# Antibody swaps against the tellurite resistance protein TerB

A glutamate on one helix of TerB, a tellurite resistance protein from Gammaproteobacteria, lay where both chains of the starting antibody Fv met the target. Every structure and outcome here was computed, with no measured affinity behind it.

Target sequence, possibly a single domain: MFLNLLPKKERQYFLNLARYAMGLNGECKSEELEIYHSFVHECDLHGYQAKTGNKPVAESIDALAAGEIGQRKAVMIELCGILLADSAICANERAFIDRLTEAFGLEAFEVRRIERWVAAMNDLVAEGYRMVEA

Starting Fv: VH: QVQLQQPGAELVKPGTSMKLSCKASGYIFTDFLMHWVKQRPGQGLEWIGMIDPYDGTTKYNENFKSKATLTVDKSSSTAYMQFSSLTSEDSAVYYCVRLQFALRYYPIPTAYWGQGTTLTVSS VL: DIVLTQSPASLAVSLGQRATISCRASESLEGYYGNSLHWYQQKPGQPPKLLIFRASNLESGIPVRFSGSGSRTDFTLTINPVEADDVATYYCHQSKNDTRTFGSGTKLEIK

This is the structural model for those sequences.
Amino acid sequence: MFLNLLPKKERQYFLNLARYAMGLNGECKSEELEIYHSFVHECDLHGYQAKTGNKPVAESIDALAAGEIGQRKAVMIELCGILLADSAICANERAFIDRLTEAFGLEAFEVRRIERWVAAMNDLVAEGYRMVEA
Amino acid sequence: QVQLQQPGAELVKPGTSMKLSCKASGYIFTDFLMHWVKQRPGQGLEWIGMIDPYDGTTKYNENFKSKATLTVDKSSSTAYMQFSSLTSEDSAVYYCVRLQFALRYYPIPTAYWGQGTTLTVSS
Amino acid sequence: DIVLTQSPASLAVSLGQRATISCRASESLEGYYGNSLHWYQQKPGQPPKLLIFRASNLESGIPVRFSGSGSRTDFTLTINPVEADDVATYYCHQSKNDTRTFGSGTKLEIK
């Protein structure tokens, strides 16, 4: 949705965080793997090998945190979209969101608003599909 | 142009192991999941499993978990399915399939099927 | 596993008429990207060919006389008008869960 607002280098950092986040509660689900690969397409970064070791993840967070506030919020929205796609956020995923919230300089209420917005968006998209499939 | 090349036929004896290949071309191999599907003569389709060529992550149908092992070779853009100890029940057509249905906003080509390998396990 | 029940198992339709094929899922296929139900056509000696993805989206290169509808657990493939080239077996397929499943198939014939 908002990944085209990021410069190319920031898209690489985003893909690192997206792939890392999908591994936080164990094995990725097949739908999460498909979503990750759809991000590669949206970022126009075909063949990019996400770097998910502790150092590349930390570097990715720092680089994105230096971006403008709108870019930092866009990254948070997109990551929440992944994490809320199929279930409630687990403890490891919550800890990751909290880490990003601090690094990005976002207020807790702003991140809670983003989470509510993402959940509502998922509901609206589902309703839209029900309307065209009737 | 996306292509999934599979050998047309394989004839093997019961009790052997066998490795079926699926060579991908025309796209970036690590960008899409690869699935495997079984179809016995005159019968429907059974999903065997999938592999993410990016890191080798696999998911299996429970019925095939002890029968099949999925691997990839990223350098040759080739997916493999290896059978343990073949029986006559394994005689079927086996397809590799590139599937992508979880799309956010823009259509991406969603399904490409190989032509299938006809495996015959003669007793 | 999600069970997909297709009906009818076979169908004979006159040229130029409407064919309707049903697929019922044992649980909702509704997800983030819509309903994870897809339709394939298969002719003898050929791999399956995708017709419809996510319940109602027509795949590129498929004639507009094919359409899909339904949501959650009840889905329909419609062929209107039926042409001679449509003689095939049709399968529904779900991608909602990690374990993917197919319907048992519907054989379409011209009467």
């Amino acid at each position: 949705m908002f990944l085209n607002l990021l410069p190319k280098k920031e898209r690489q950092y985003f893909l690192n965080l997206a792939r890392y986040a999908m591994g936080l509660n164990g094995e990725c689900k097949s739908e999460e793997l498909e979503i990750y690969h759809s991000f590669v397409h949206e970022c126009d970064l075909h063949g990019y090998q996400a770097k998910t070791g502790n150092k590349p993840v930390a570097e990715s967070i720092d680089a994105l945190a230096a971006g403008e506030i709108g870019q930092r919020k866009a990254v948070m929205i997109e990551l929440c979209g992944i994490l809320l796609a199929d279930s409630a956020i687990c403890a490891n995923e919550r800890a990751f969101i909290d880490r990003l919230t601090e690094a990005f300089g976002l207020e807790a209420f702003e991140v809670r608003r983003i989470e509510r917005w993402v959940a509502a968006m998922n509901d609206l998209v589902a309703e839209g599909y029900r309307m065209v499939e009737a | 142009q996306v292509q999934l090349q599979q050998p047309g036929a394989e004839l093997v004896k019961p009790g052997t192991s066998m490795k079926l290949s699926c060579k991908a071309s025309g796209y970036i191999f690590t960008d899409f999941l690869m699935h495997w599907v079984k179809q016995r003569p005159g019968q429907g389709l059974e999903w065997i499993g999938m592999i993410d060529p990016y890191d080798g992550t696999t998911k299996y149908n429970e019925n095939f978990k002890s029968k099949a092992t999925l691997t990839v070779d990223k350098s040759s853009s080739t997916a493999y399915m290896q059978f343990s100890s073949l029986t006559s029940e394994d005689s079927a057509v086996y397809y590799c399939v590139r599937l992508q249905f979880a799309l956010r906003y823009y259509p991406i080509p969603t399904a490409y099927w190989g032509q299938g390998t006809t495996l015959t396990v003669s007793s | 596993d999600i069970v997909l029940t297709q009906s009818p198992a076979s169908l004979a339709v006159s040229l130029g008429q409407r064919a309707t094929i049903s697929c019922r899922a044992s649980e909702s296929l509704e997800g983030y990207y819509g309903n994870s139900l897809h339709w394939y056509q298969q002719k003898p000696g050929q791999p399956p060919k995708l017709l419809i993805f996510r319940a109602s989206n027509l795949e590129s290169g498929i004639p507009v006389r094919f359409s899909g509808s339904g949501s959650r657990t009840d889905f329909t493939l419609t062929i209107n008008p039926v042409e001679a080239d449509d003689v095939a077996t049709y399968y529904c397929h779900q991608s909602k869960n990690d374990t993917r499943t197919f319907g048992s198939g519907t054989k379409l014939e011209i009467k």

Antibody residues carry HC (heavy chain) or LC (light chain), while unprefixed residues, such as that glutamate, E34, are TerB's. Numbering is sequential along each chain. Each variant was made from the incumbent, the best design up to that point.

## HC D55V

HC D55 in CDR-H2 formed a salt bridge with R19. The valine variant scored below the incumbent and could not be placed reliably on TerB, probably because valine offered the arginine no countercharge.

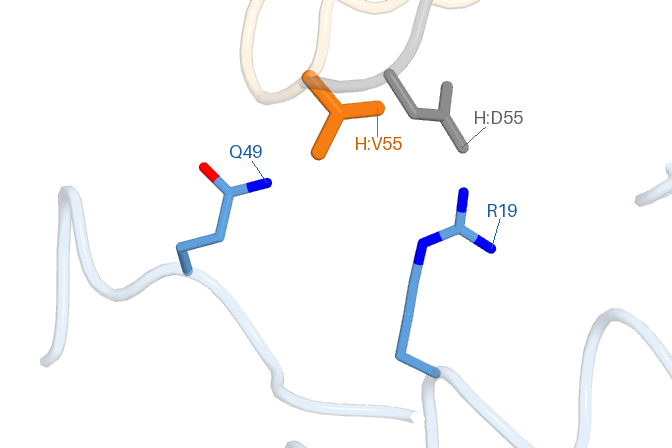
HC D55V beside R19 and Q49, with the old side chain gray, the new one orange and target residues blue. The close-ups each come from a single predicted structure, whose polar contacts are dashed; the description keeps to bonds found in a majority of the models.

## HC D31S, HC A102Y, LC N35G

HC D31 hydrogen-bonded to H37 and H46, HC A102 lay against E31 and E34, and LC N35 grazed E133. Together the swaps scored below the incumbent. No dependable complex emerged, so contacts could not identify the cause.

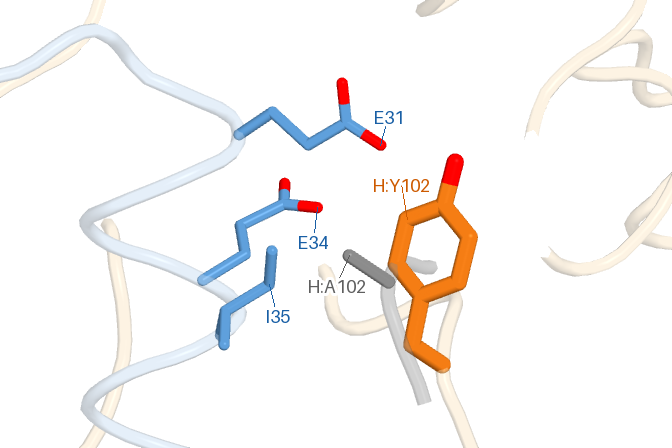
HC A102Y near E31, E34 and I35, with the variant laid onto the earlier pose.

## HC D31N, HC Y54F, HC F101N, LC R100S

Besides HC D31, this variant changed HC Y54, hydrogen-bonded to the A50 backbone, HC F101, which brushed E34, and LC R100, which held S30 and E34. It scored below the incumbent, with its placement uncertain. Removing several polar partners at once may have been the cost.

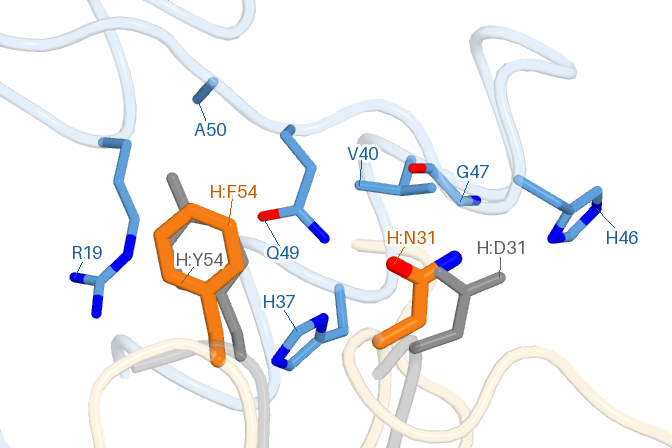
HC Y54F and HC D31N near H37, H46 and A50, overlaid on the earlier pose.

## HC Y54H, HC K59Y, LC Y33W

HC Y54 also rested on H37 and Q49, HC K59 paired with E27, and LC Y33 touched I35. The result scored below the incumbent and gave no trustworthy pose. Tyrosine could not replace the lysine's salt bridge, one possible cause.

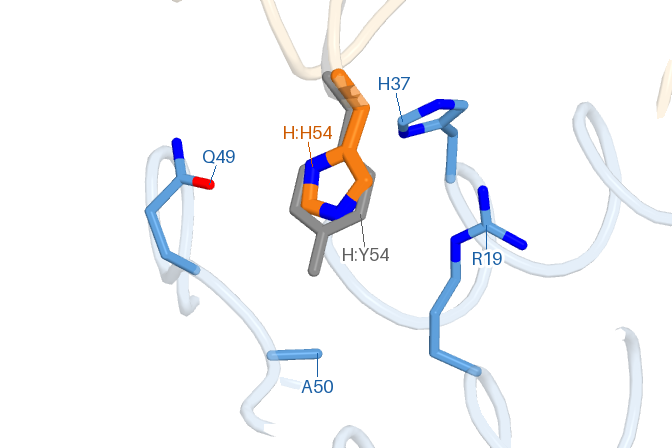
HC Y54H near H37, Q49 and A50, overlaid on the earlier pose.

## LC S36R

LC S36 in CDR-L1 had no consistent target contact. Arginine scored above the incumbent and was carried forward. It formed a salt bridge with E31, suggesting that a long, positive side chain reached an acid that serine could not.

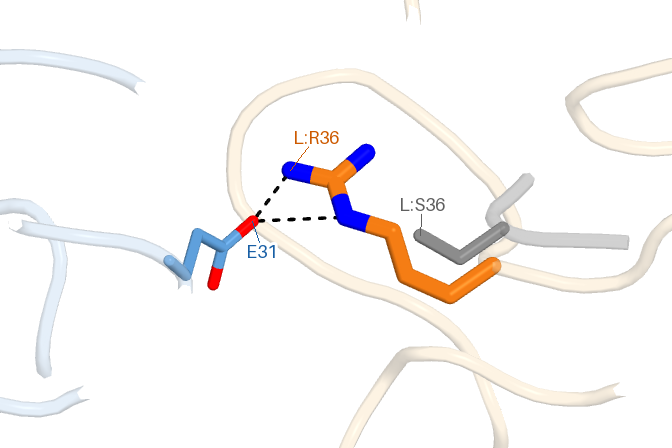
LC S36R beside E31.

## HC Y54P, HC L103I

HC Y54 now touched R19, H37, Q49 and A50, while HC L103 in CDR-H3 leaned on S38. This pair scored above the incumbent and replaced it. Proline kept only H37, and isoleucine made no steady contact. Nearby, HC L33, HC D55 and HC K59 gained packing, though HC D31 lost its bond to H37. The loops may have settled more favorably, but neither swap was tested alone.

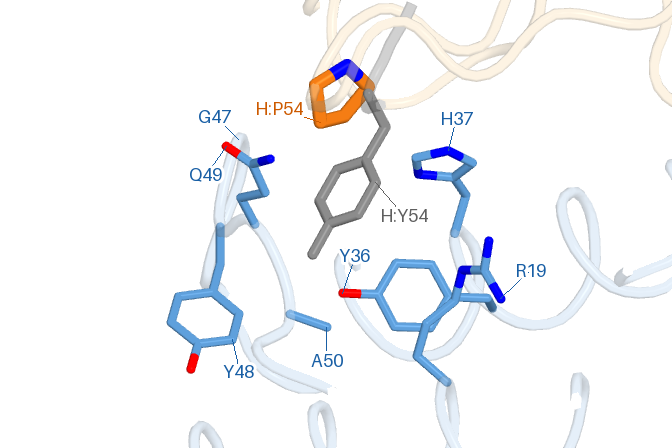
HC Y54P near R19, H37, Q49 and A50.

## HC D52R, HC Y105R, LC Y32K, LC R36Q

HC D52 hydrogen-bonded to H37, HC Y105 touched M1, LC Y32 contacted A85, D86 and N122, and LC R36 paired with E31 and D86. Swapping all four scored below the incumbent. The Fv sat differently, with HC R52 bridging to E34 and HC R105 to E42 and E78. These new pairs apparently did not offset the losses, which included both LC R36 salt bridges.

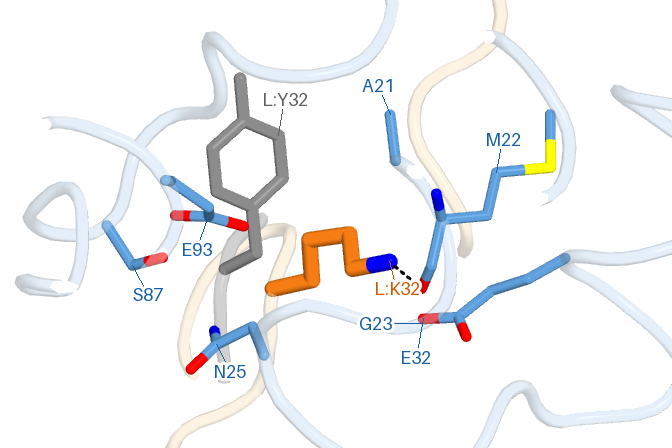
LC Y32K near M22 and S87, with the old binder laid onto the new pose.

## HC I28T, HC Y106Q, LC Y32I

HC I28 lay against H46, HC Y106 against H41, and LC Y32 against A85 and N122. Scoring above the incumbent, this variant took its place. All three positions made lighter contact, although LC I32 still met N122. HC D31 gained hydrogen bonds to H37 and G47, and HC Q100 to E34, so smaller side chains may have let other residues seat better.

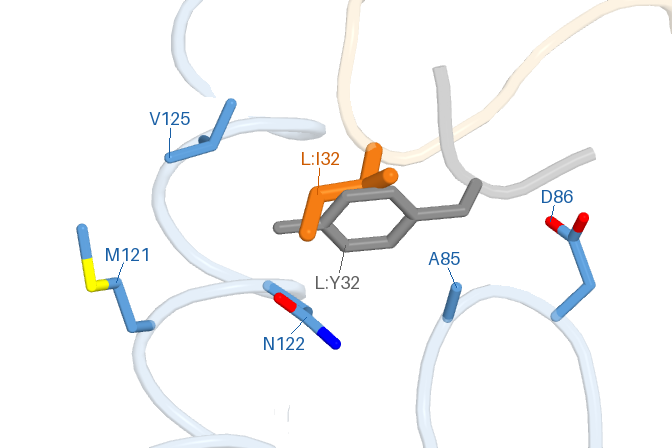
LC Y32I near A85, D86, N122 and V125.

## HC D52S, HC A102I, HC Q106Y, LC R100Y

HC D52 held H37, HC A102 nestled among E31, E34 and I35, HC Q106 skimmed H41, and LC R100 bonded to S30 and E34. The variant scored far below the incumbent. HC I102 kept most of the alanine's contacts, but HC S52 hardly reached H37 and LC Y100 merely rested on S30. The lost hydrogen bonds and E34 salt bridge were likely contributors.

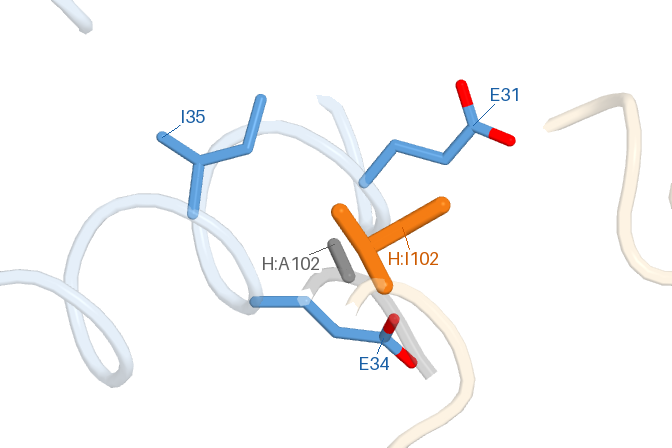
HC A102I among E31, E34 and I35.

## HC D55I, LC Y33A, LC R54K, LC R100L

HC D55 and LC R100 formed salt bridges with R19 and E34 respectively, LC Y33 touched I35, and LC R54 grazed E133. This set scored far below the incumbent. Both bridges vanished, as did one between HC R104 and E42. Hydrophobic side chains were probably poor partners for these charged sites.

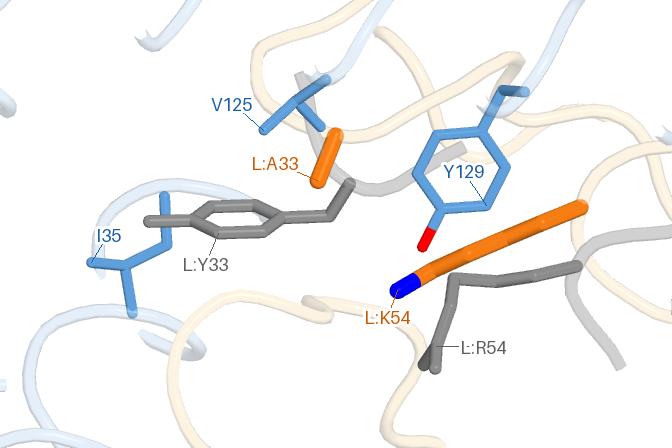
LC Y33A and LC R54K with I35, V125 and Y129.

## HC Q100L, HC A102F

In CDR-H3, HC Q100 hydrogen-bonded to the E34 backbone, and HC A102 bonded to E34 through its own backbone. The double swap scored below the incumbent. Leucine still touched E34 and phenylalanine lay on S38, but both hydrogen bonds disappeared, along with one from HC F101. Leaving E34 with fewer polar partners plausibly hurt.

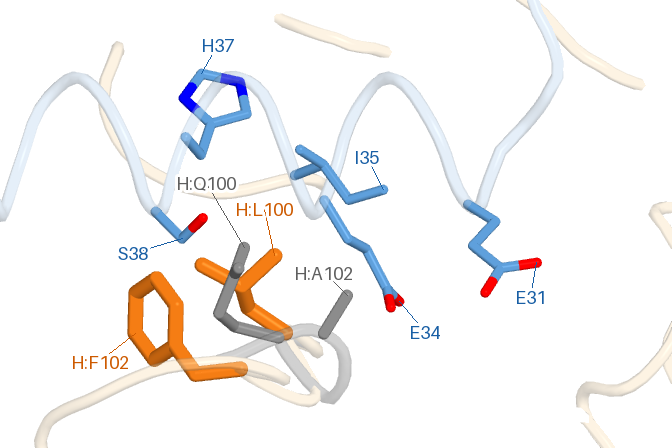
HC A102F and HC Q100L near E34, H37 and S38.

## HC I103F, LC S95A, LC D98S

HC I103 and LC S95 just reached S38 and E31 respectively, while LC D98 made two hydrogen bonds to S30. Their replacements scored below the incumbent. The first two positions had no steady contact, and LC S98 kept only the bond to the S30 backbone, perhaps loosening the hold of CDR-L3.

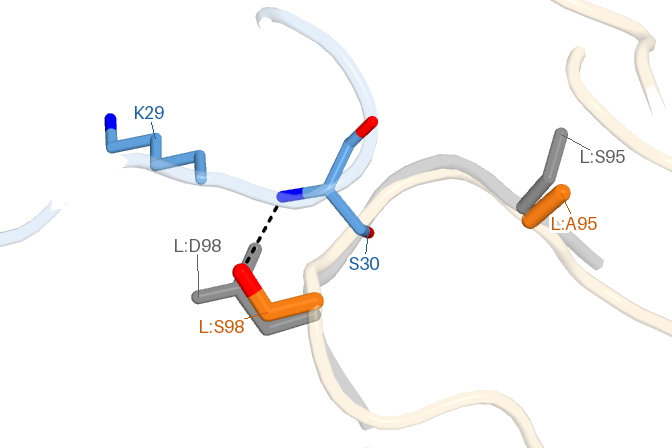
LC D98S and LC S95A beside K29 and S30.

## HC D31Y, HC D52S

Both aspartates hydrogen-bonded to H37, and HC D31 also to H46 and G47. Without them, the design scored far below the incumbent and had no reliable pose. Disruption of the polar network around the two histidines was a likely reason.

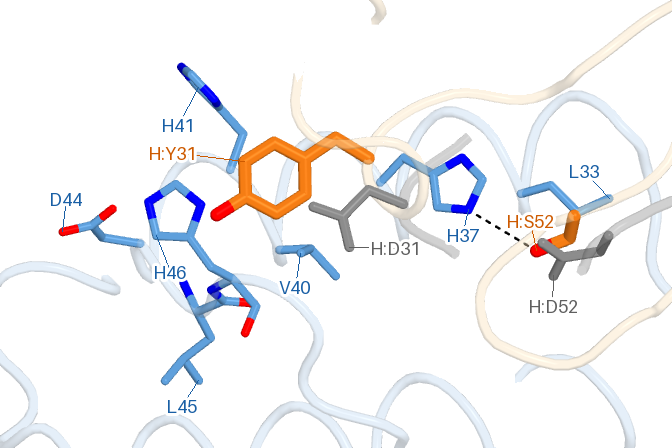
HC D31Y and HC D52S near L33, H37 and H46.

## HC F32Y, HC A102F, HC P109A, LC G31K

HC F32 touched H41 and HC A102 sat against E31, E34 and I35, whereas HC P109 and LC G31 lacked steady contacts. The combination scored above the incumbent and was kept. LC K31 formed a salt bridge with E31, HC F102 covered S38 and H41, and HC I103 took up packing on E31 and I35. Unlike in the earlier HC A102F variant, HC Q100 and HC F101 retained their bonds to E34. That difference and the added charge pair may explain the gain, though no swap was isolated.

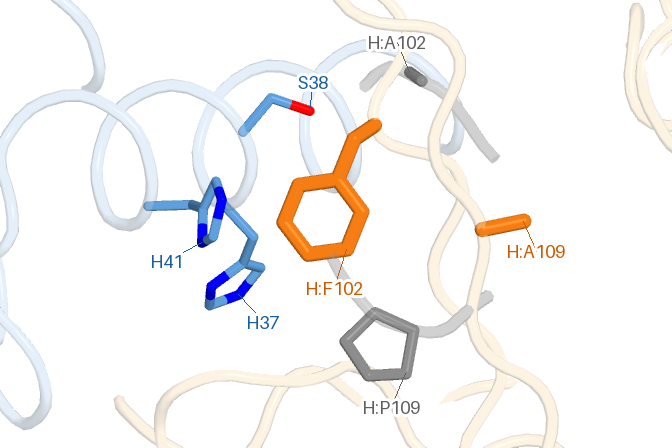
HC A102F and HC P109A with H37, S38 and H41, the old binder laid onto the new pose.

## HC Y105K, LC E30Y

HC Y105 rested on M1, and LC E30 formed a salt bridge with R130. These swaps scored below the incumbent. HC K105 still touched M1, while LC Y30 contacted A126 instead of R130, probably a poor trade for a charge pair.

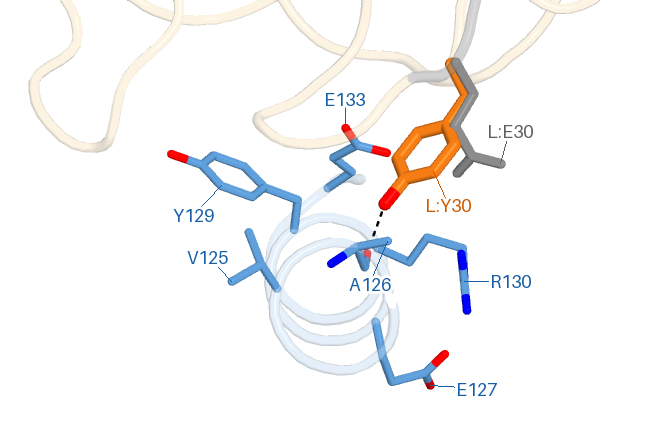
LC E30Y near A126, R130 and E133.

## The resulting design

The variant adding HC F32Y, HC A102F, HC P109A and LC G31K was the overall best and scored far above the start, with a confidently predicted interface. It also carried HC I28T, HC Y54P, HC L103I, HC Y106Q, LC Y32I and LC S36R.

Final Fv: VH: QVQLQQPGAELVKPGTSMKLSCKASGYTFTDYLMHWVKQRPGQGLEWIGMIDPPDGTTKYNENFKSKATLTVDKSSSTAYMQFSSLTSEDSAVYYCVRLQFFIRYQPIATAYWGQGTTLTVSS VL: DIVLTQSPASLAVSLGQRATISCRASESLEKIYGNRLHWYQQKPGQPPKLLIFRASNLESGIPVRFSGSGSRTDFTLTINPVEADDVATYYCHQSKNDTRTFGSGTKLEIK

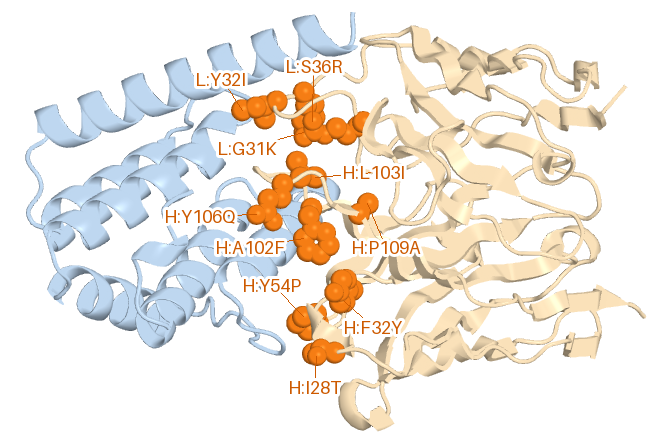
The final complex, with TerB pale blue, the Fv pale orange and side chains changed from the start as orange spheres.

## What TerB wanted from a binder

The predictions favored matched charges. Long, positive side chains suited TerB's acids: LC R36 and LC K31 at E31, LC R100 at E34, HC K59 at E27, and HC R104 at E42 and E78. Acids suited its arginines, with HC D55 at R19 and LC E30 at R130. Of these, only LC R36 and HC D55 were supported by single swaps.

The best models also kept hydrogen bonds from HC D31 and HC D52 to H37, from HC Q100 to E34, and from LC D98 to S30. Hydrophobic HC F102 and HC I103 lay along the E34 helix, and smaller residues could replace HC Y54 and LC Y32. The predictions argued against trading salt bridges or the hydrogen bonds around E34 and H37 for hydrophobic bulk.